Scientist: The target is a hemerythrin from Bacteroidales, possibly a single domain of it, and the binder is a nanobody.

Target sequence: MTKTKYNTETTNWNDSYLLGIPMIDNQHKKFFVILDNLETLNQKQEKSEMHSLINELQNYVIYHFQTEEDLMVKSQSPNIDLHVMEHELFRKKVEEFHHSYYNNNEELLNEMISFMRKWLLIHISGTDAEYADSIKNTLGIE

Starting nanobody: QVQLVESGGGLVQAGGSLRLSCAASGSIADIFLMGWYRQAPGKQRELVAAIGIGDPTYYADSVKGRFTLSRDNAKNTVYLQMNSLKPEDTAVYYCNVRDEDEYWGQGTQVTVSS

Structure prediction before any mutation:
């Protein structure tokens, strides 16, 4: 029995972000969980745990985007090239963030977390929503 | 609501250069994604170049090294510098902004003669 719960008092996840594809929705929720943990660790100045969590974020980005791209190809979703381009731009920023961490710039770290929150909101609500019908039809979800 | 006005298109000989401009009616400093698409007759619209929030850039393979995208936040304008133009670059070029909503310009014609 554990009472450990990351702080979600702020509205970092909203049910309006749900696309109706459980695998994707759960992965999107995990993005916000990772960002909440990064913010908490930054406030505590826990450097060794920060490095591990930033590496986890980078790996998770690769994993999640591959999941989406594979499903978009399988479902012949519209605008795949645009979607892949948005993923590539985000990967570049996460890599930049990872490199900047070695400079221990606390203000830059907060800026990057805020950037990633805005990016996820717009990407989920706009770009990811474009594939929802195609993927649901392919997976047999209504 | 954002309005986009493209300019700078025209007729140019192969090997020449053009600079497209896209002026936005509002601030572009924090926009999620801005870019240029093009559509040749009988073909689907394709992404040419884009600049994301935080300034990472993307270029389609067919234009890498020849086209350069830039942004002037003071003028709320995005530019596409097109060098070493080829007849295959002939198309209508559209400015696109994607943020909470998506906006398109009316398009500007680029024609590259051989």
């Amino acid at each position: 029995m554990t009472k450990t719960k990351y702080n979600t008092e702020t509205t970092n996840w909203n049910d309006s972000y749900l696309l109706g594809i459980p695998m994707i929705d759960n992965q999107h929720k995990k993005f916000f969980v990772i960002l909440d943990n990064l913010e908490t660790l930054n406030q505590k100045q826990e450097k060794s745990e920060m490095h591990s969590l930033i590496n986890e974020l980078q790996n998770y980005v690769i994993y999640h985007f591959q999941t989406e791209e594979d499903l978009m190809v399988k479902s012949q979703s519209p605008n795949i090239d645009l979607h892949v381009m948005e993923h590539e731009l985000f990967r570049k920023k996460v890599e930049e963030f990872h490199h900047s961490y070695y400079n221990n710039n606390e203000e830059l770290l907060n800026e990057m977390i805020s950037f990633m929150r805005k990016w996820l909101l717009i990407h989920i609500s706009g770009t990811d929503a474009e594939y929802a019908d195609s993927i649901k039809n392919t997976l047999g979800i209504e | 609501q954002v309005q986009l006005v493209e300019s700078g298109g025209g007729l140019v000989q192969a090997g020449g250069s053009l600079r497209l401009s896209c002026a936005a009616s509002g601030s572009i400093a924090d926009i999620f994604l801005m870019g240029w698409y093009r559509q040749a007759p009988g073909k689907q619209r394709e992404l040419v170049a884009a600049i994301g929030i935080g300034d990472p850039t993307y270029y389609a393979d067919s234009v890498k090294g020849r086209f350069t995208l830039s942004r002037d936040n003071a003028k709320n304008t995005v530019y596409l510098q097109m060098n070493s133009l080829k007849p295959e670059d002939t198309a209508v070029y559209y400015c696109n902004v994607r943020d909470e909503d998506e906006y398109w310009g009316q398009g500007t014609q680029v024609t590259v003669s051989s």

Where is the site?

Colleague: On a mostly helical face of the target that mixes hydrophobic and charged residues. All structures and binding outcomes here are computed, not measured. Numbering runs sequentially along each chain, without an antibody scheme. Each round mutates the baseline, meaning the best nanobody so far, and only an improvement is carried forward.

Scientist: I claim that T57→S with R98→L improves on the starting design. Agree or disagree?

Colleague: Disagree; it is predicted to bind far worse. In the baseline, CDR2's T57 makes a backbone hydrogen bond to target K92, and CDR3's R98 forms salt bridges with target E86 and E130. The variant cannot be placed reliably. Losing the charge that pairs with those acids is a plausible cause.

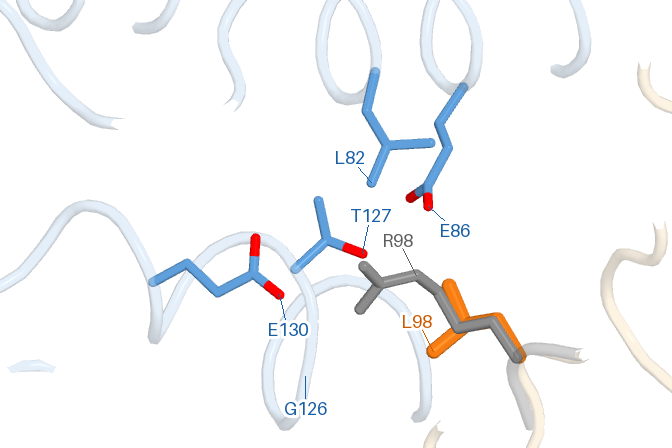
R98→L overlaid on the earlier pose near target E86 and E130, with the old side chain gray, the new one orange and target residues blue. Throughout, dashed lines are the polar contacts of just the one model drawn; the description keeps to bonds found in a majority of the models.

Scientist: Do F32→Y and G54→T bring stronger binding?

Colleague: No, predicted binding weakens greatly. F32 in CDR1 lies against target E86, W119, I122 and H123, while G54 in CDR2 grazes target K93. Both mutations add bulk and a hydroxyl, but the variant has no dependable pose to show which matters.

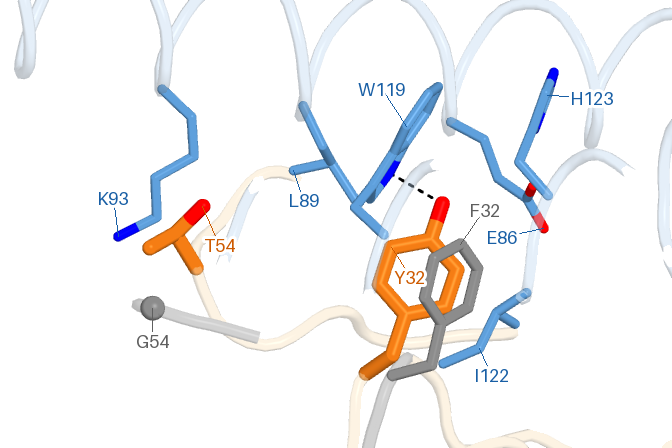
F32→Y and G54→T with target E86, K93, W119 and I122.

Scientist: Is a variant with Y58→L and E102→R expected to keep, gain or lose binding?

Colleague: Likely to gain a great deal, and it becomes the baseline. In CDR2, Y58 rests on target M85, whereas leucine fits against E88, L89 and K92. In CDR3, E102 has no lasting contact, whereas arginine leans on target L82 and forms salt bridges with E86 and E130. Replacing an acid with a base near those glutamates probably helps, though either mutation may contribute.

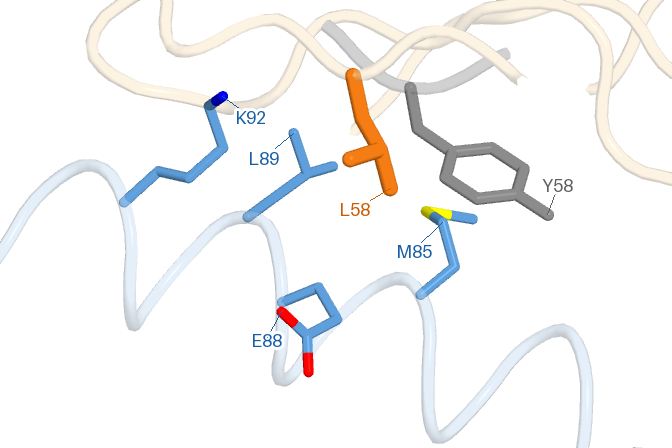
Y58→L with target M85, E88, L89 and K92.

Scientist: In short, what is the expected effect of I51→V with G54→I?

Colleague: Expected to diminish binding sharply. Either residue at binder position 51 only brushes target L89. Isoleucine at 54 trades glycine's backbone hydrogen bond to target K93 for packing against K93 and F115, while binder I53 leaves target K118. The loop may need glycine's conformational freedom.

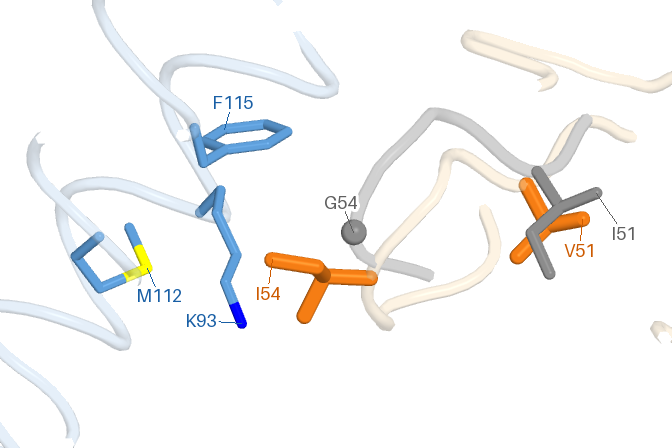
G54→I and I51→V with target K93, M112 and F115.

Scientist: Imagine the baseline with only F32→T and G54→Y. How would its affinity compare?

Colleague: Much lower, as modelled. Y54 keeps the backbone bond to target K93 and reaches F115. But T32 only skims target I122, giving up phenylalanine's contacts with E86, W119 and H123. Threonine seems too small to cover that patch.

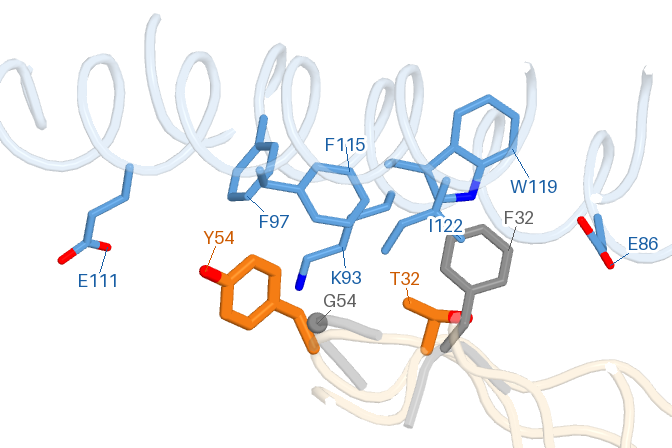
G54→Y and F32→T with target K93, F115, W119 and I122.

Scientist: Classify binding after G52→L and P56→I as increased, decreased or unchanged.

Colleague: Decreased, by prediction. In CDR2, G52 hardly reaches target L89, while leucine meets L89, F115 and W119. Position 56 shifts from target L89 and K93 to K92, K93 and E96. Binder G54 loses its bond to K93, so the new packing may come at the cost of the loop's fit.

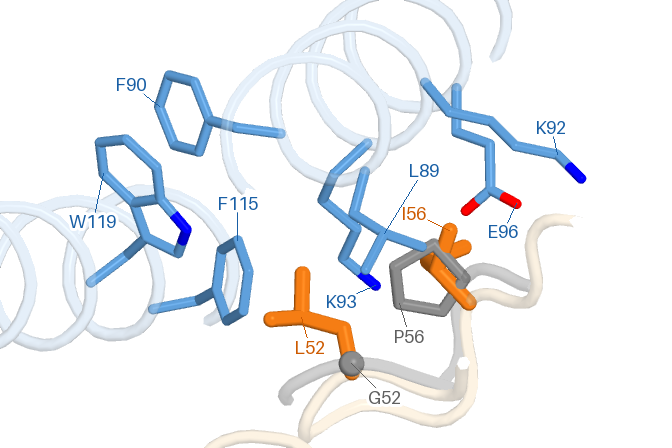
P56→I and G52→L with target L89, K93, E96 and F115.

Scientist: My claim is that F32→Y with I51→L makes a better binder. Do you agree?

Colleague: I disagree; it is computed to bind worse. L51 stays as marginal to target L89 as isoleucine is. Y32 adds hydrogen bonds to target E86 and W119 but loses contact with H123. Those bonds may not repay the cost of stripping water from the hydroxyl.

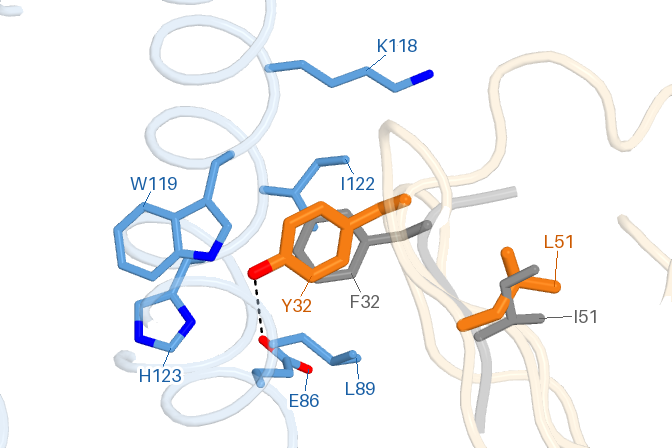
F32→Y and I51→L with target E86, L89, W119 and H123.

Scientist: Does L33→R with R98→G strengthen binding?

Colleague: No, modelled binding weakens. In CDR1, R33 exchanges leucine's hydrophobic contacts with target M85 and L89 for a salt bridge to E86. G98 gives up arginine's own bridge to E86 and its hydrogen bonds to target T127 and the I122 backbone. The new charge pair apparently cannot cover these losses.

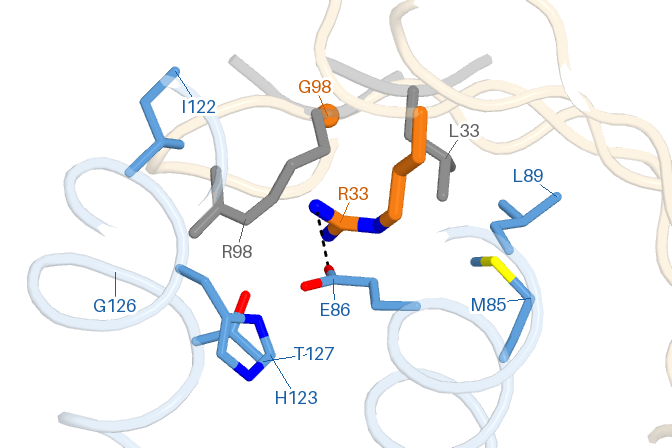
L33→R and R98→G with target M85, E86, L89, I122 and T127.

Scientist: Would G52→R with R102→Y keep, gain or lose binding?

Colleague: Likely to lose heavily. The mutations put a long, charged side chain where glycine sits beside target L89, and remove the arginine that pairs with target E86 and E130. No trustworthy pose emerges, so contacts cannot separate their effects.

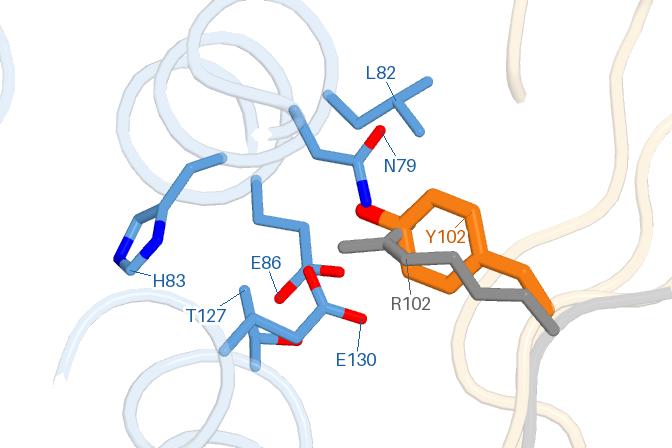
R102→Y overlaid on the earlier pose near target L82, E86 and E130.

Scientist: Briefly, what should I31→V with N96→F do?

Colleague: It is expected to enhance binding, and both mutations join the baseline. Position 31 in CDR1 has no stable contact before or after. N96 in CDR3 has none either, but phenylalanine reaches target M85. An aromatic ring suits methionine, making this the likelier contributor, though it is not tested alone.

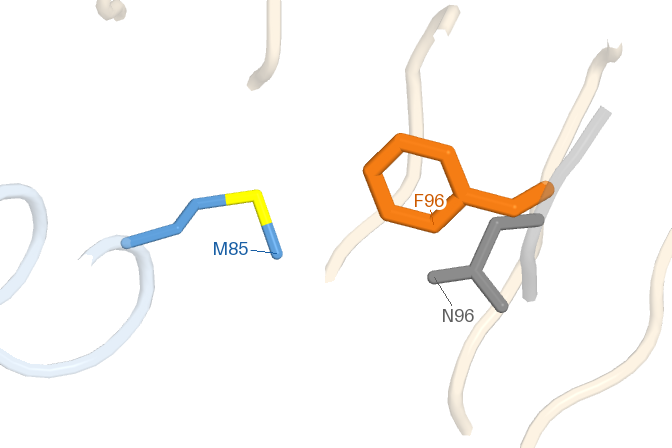
N96→F with target M85.

Scientist: Picture a version differing only by T57→K, R98→Y and R102→G. How does its affinity compare?

Colleague: Far lower in the prediction, with no reliable placement. Binder T57 only grazes target L89 and K92, but both arginines pair with target E86, and R102 also with E130. Leaving that acidic patch without either partner probably hurts.

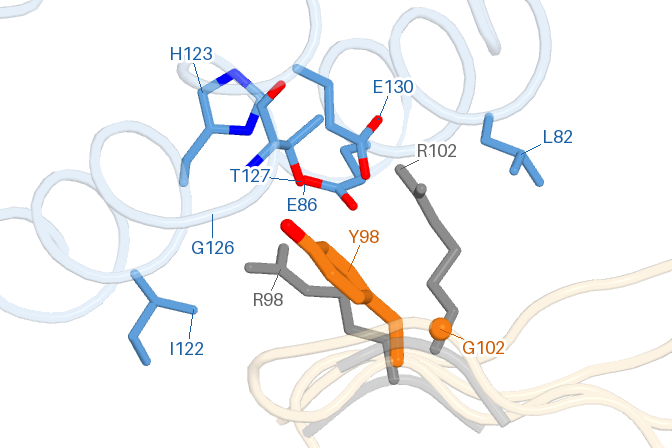
R98→Y and R102→G overlaid on the earlier pose near target E86, T127 and E130.

Scientist: With G54→Y and R102→N, is binding increased, decreased or unchanged?

Colleague: Greatly decreased, as computed. Y54 retains the backbone bond to target K93 and adds packing against K93 and F115. N102 hydrogen-bonds to target E130 but loses arginine's salt bridges and its contact with L82. Binder framework residues R45 and W104 also leave L82, suggesting that this edge of the interface loosens.

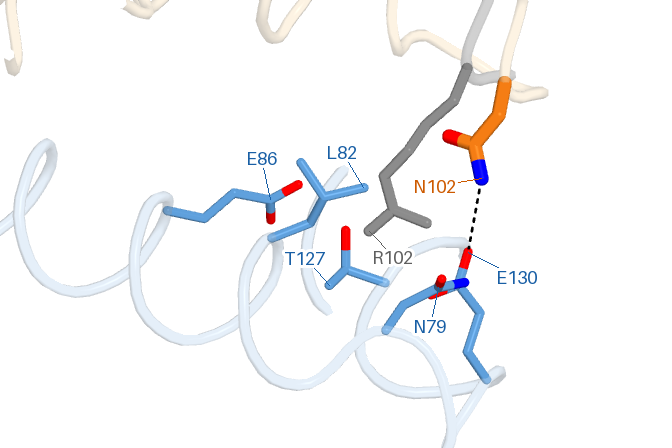
R102→N with target N79, L82, E86 and E130.

Scientist: Suppose I claim that A29→S with G52→L beats the baseline. Agree or disagree?

Colleague: Disagree; predicted binding is worse. Position 29 in CDR1 makes no lasting contact either way. L52 turns glycine's faint touch on target L89 into packing against L89 and F115, but binder P56 loses L89 and binder F32 loses target E86. The leucine may be displacing other contacts.

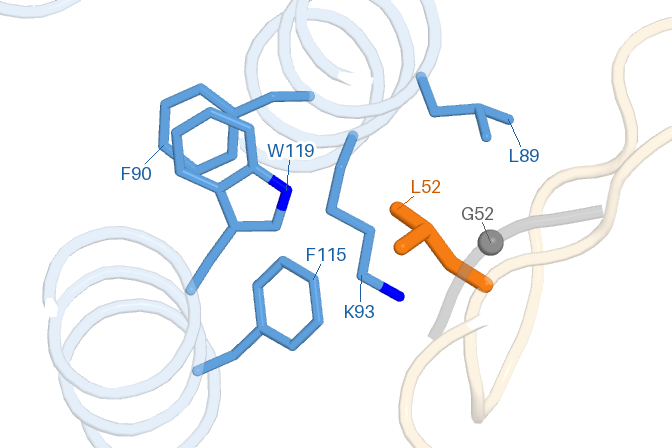
G52→L with target L89, F90 and F115.

Scientist: Do A29→S and P56→V produce stronger binding?

Colleague: No; predicted binding roughly matches the baseline, which stays. S29 remains uninvolved, and V56 meets target L89, K92 and K93 just as proline does. Serine thus looks harmless, which points to G52→L as the cost in the previous round.

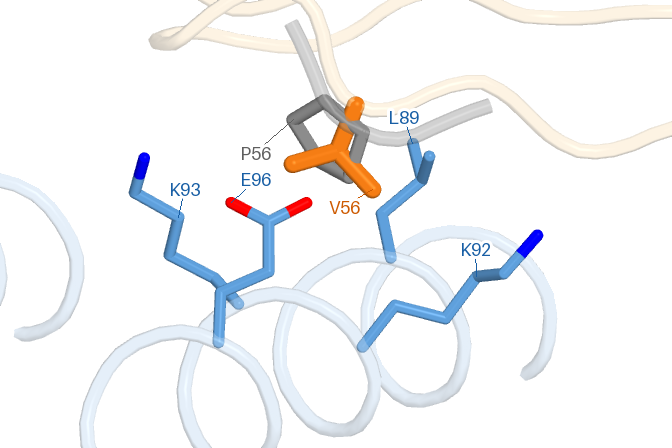
P56→V with target L89, K92 and K93.

Scientist: Should L33→I, G52→L and R102→Y together keep, gain or lose binding?

Colleague: Likely to gain, and all three enter the baseline. I33 preserves leucine's contacts with target M85, E86 and L89. L52 goes beyond glycine's reach to settle against target L89, K93 and F115. Y102 gives up the salt bridges, but keeps target L82, adds M85 and hydrogen-bonds to E86. Binder D30 also gains a backbone bond to target K118. Since G52→L and R102→Y each appear in losing rounds, their value seems to depend on the surrounding residues.

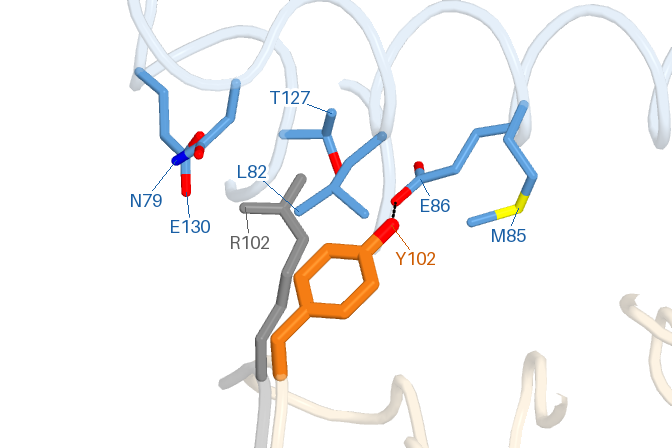
R102→Y with target L82, M85, E86 and E130.

Scientist: I need a short answer on F32→R with L52→M. What is the expected effect?

Colleague: Expected to diminish binding. F32 covers target K118, W119 and I122, while arginine retains only I122. M52 keeps target L89 and F115 but drops K93. A positive charge probably suits the patch beside K118 less well than a nonpolar ring does.

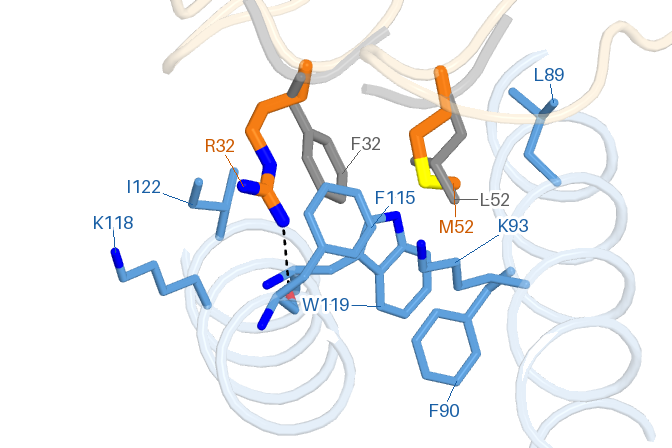
L52→M and F32→R with target L89, F115, K118, W119 and I122.

Scientist: Imagine changing only A50→V, I51→T and L58→M. How would affinity compare?

Colleague: Lower, as modelled. V50 adds target L89 to alanine's contact with M85, and position 51 stays out of the interface. M58 keeps target E88, L89 and K92 but loses M85, and binder D30 loses its bond to target K118. These modest shifts do not single out a cause.

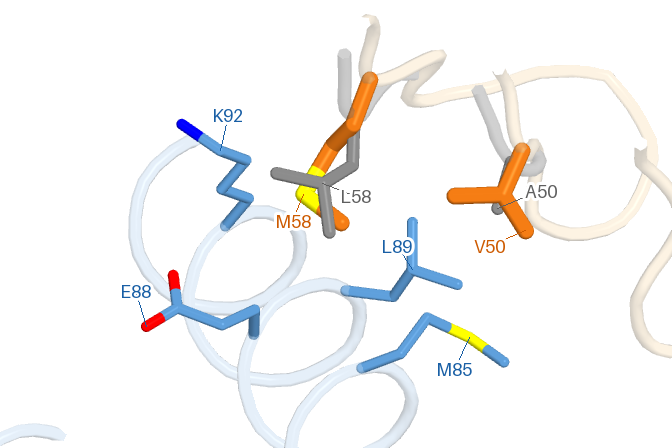
L58→M and A50→V with target M85, E88, L89 and K92.

Scientist: How would you classify binding after L52→M, D55→Y and R98→K?

Colleague: Decreased, by prediction. M52 swaps target K93 for F90 and W119, and Y55 lies against target K93 and E96, where aspartate only brushes E96. K98 keeps the salt bridge to target E86 and the bond to T127, but misses the I122 backbone. Arginine's broader hydrogen-bonding head may matter beyond its charge.

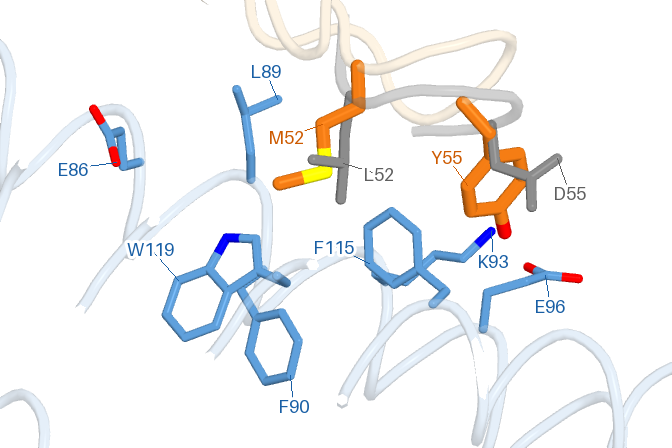
L52→M and D55→Y with target F90, K93, E96 and W119.

Scientist: Which design is best overall?

Colleague: The one carrying I31→V, L33→I, G52→L, Y58→L, N96→F and E102→Y, the last by way of arginine. It is predicted to bind far better than the start, with a confidently modelled interface.

Final nanobody: QVQLVESGGGLVQAGGSLRLSCAASGSIADVFIMGWYRQAPGKQRELVAAILIGDPTLYADSVKGRFTLSRDNAKNTVYLQMNSLKPEDTAVYYCFVRDEDYYWGQGTQVTVSS

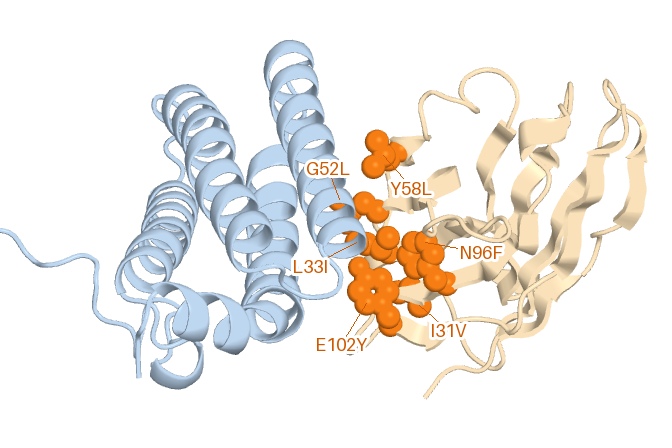
The final complex, with the target pale blue, the binder pale orange and side chains that differ from the start as orange spheres.

Scientist: So what does this target want from a binder?

Colleague: The predictions favor hydrophobic cover over target L82, M85 and L89. Binder I33, A50, L52, L58 and F96 supply it, helped by framework Y37, L47 and W104. They also favor phenylalanine at binder position 32, against target W119 and I122, and arginine at 98, engaging target E86, T127 and the I122 backbone. Position 102 does best with a large side chain that both covers L82 and bonds to E86: arginine or, in the final combination, tyrosine. Position 56 appears to accept valine as well as proline.

They disfavor replacing binder F32, G54 or R98, or putting a small residue at 102, although those mutations always come with others. Leucine at 52 is favored only alongside I33 and Y102, so added bulk in CDR2 is best judged by the contacts it displaces as well as those it makes.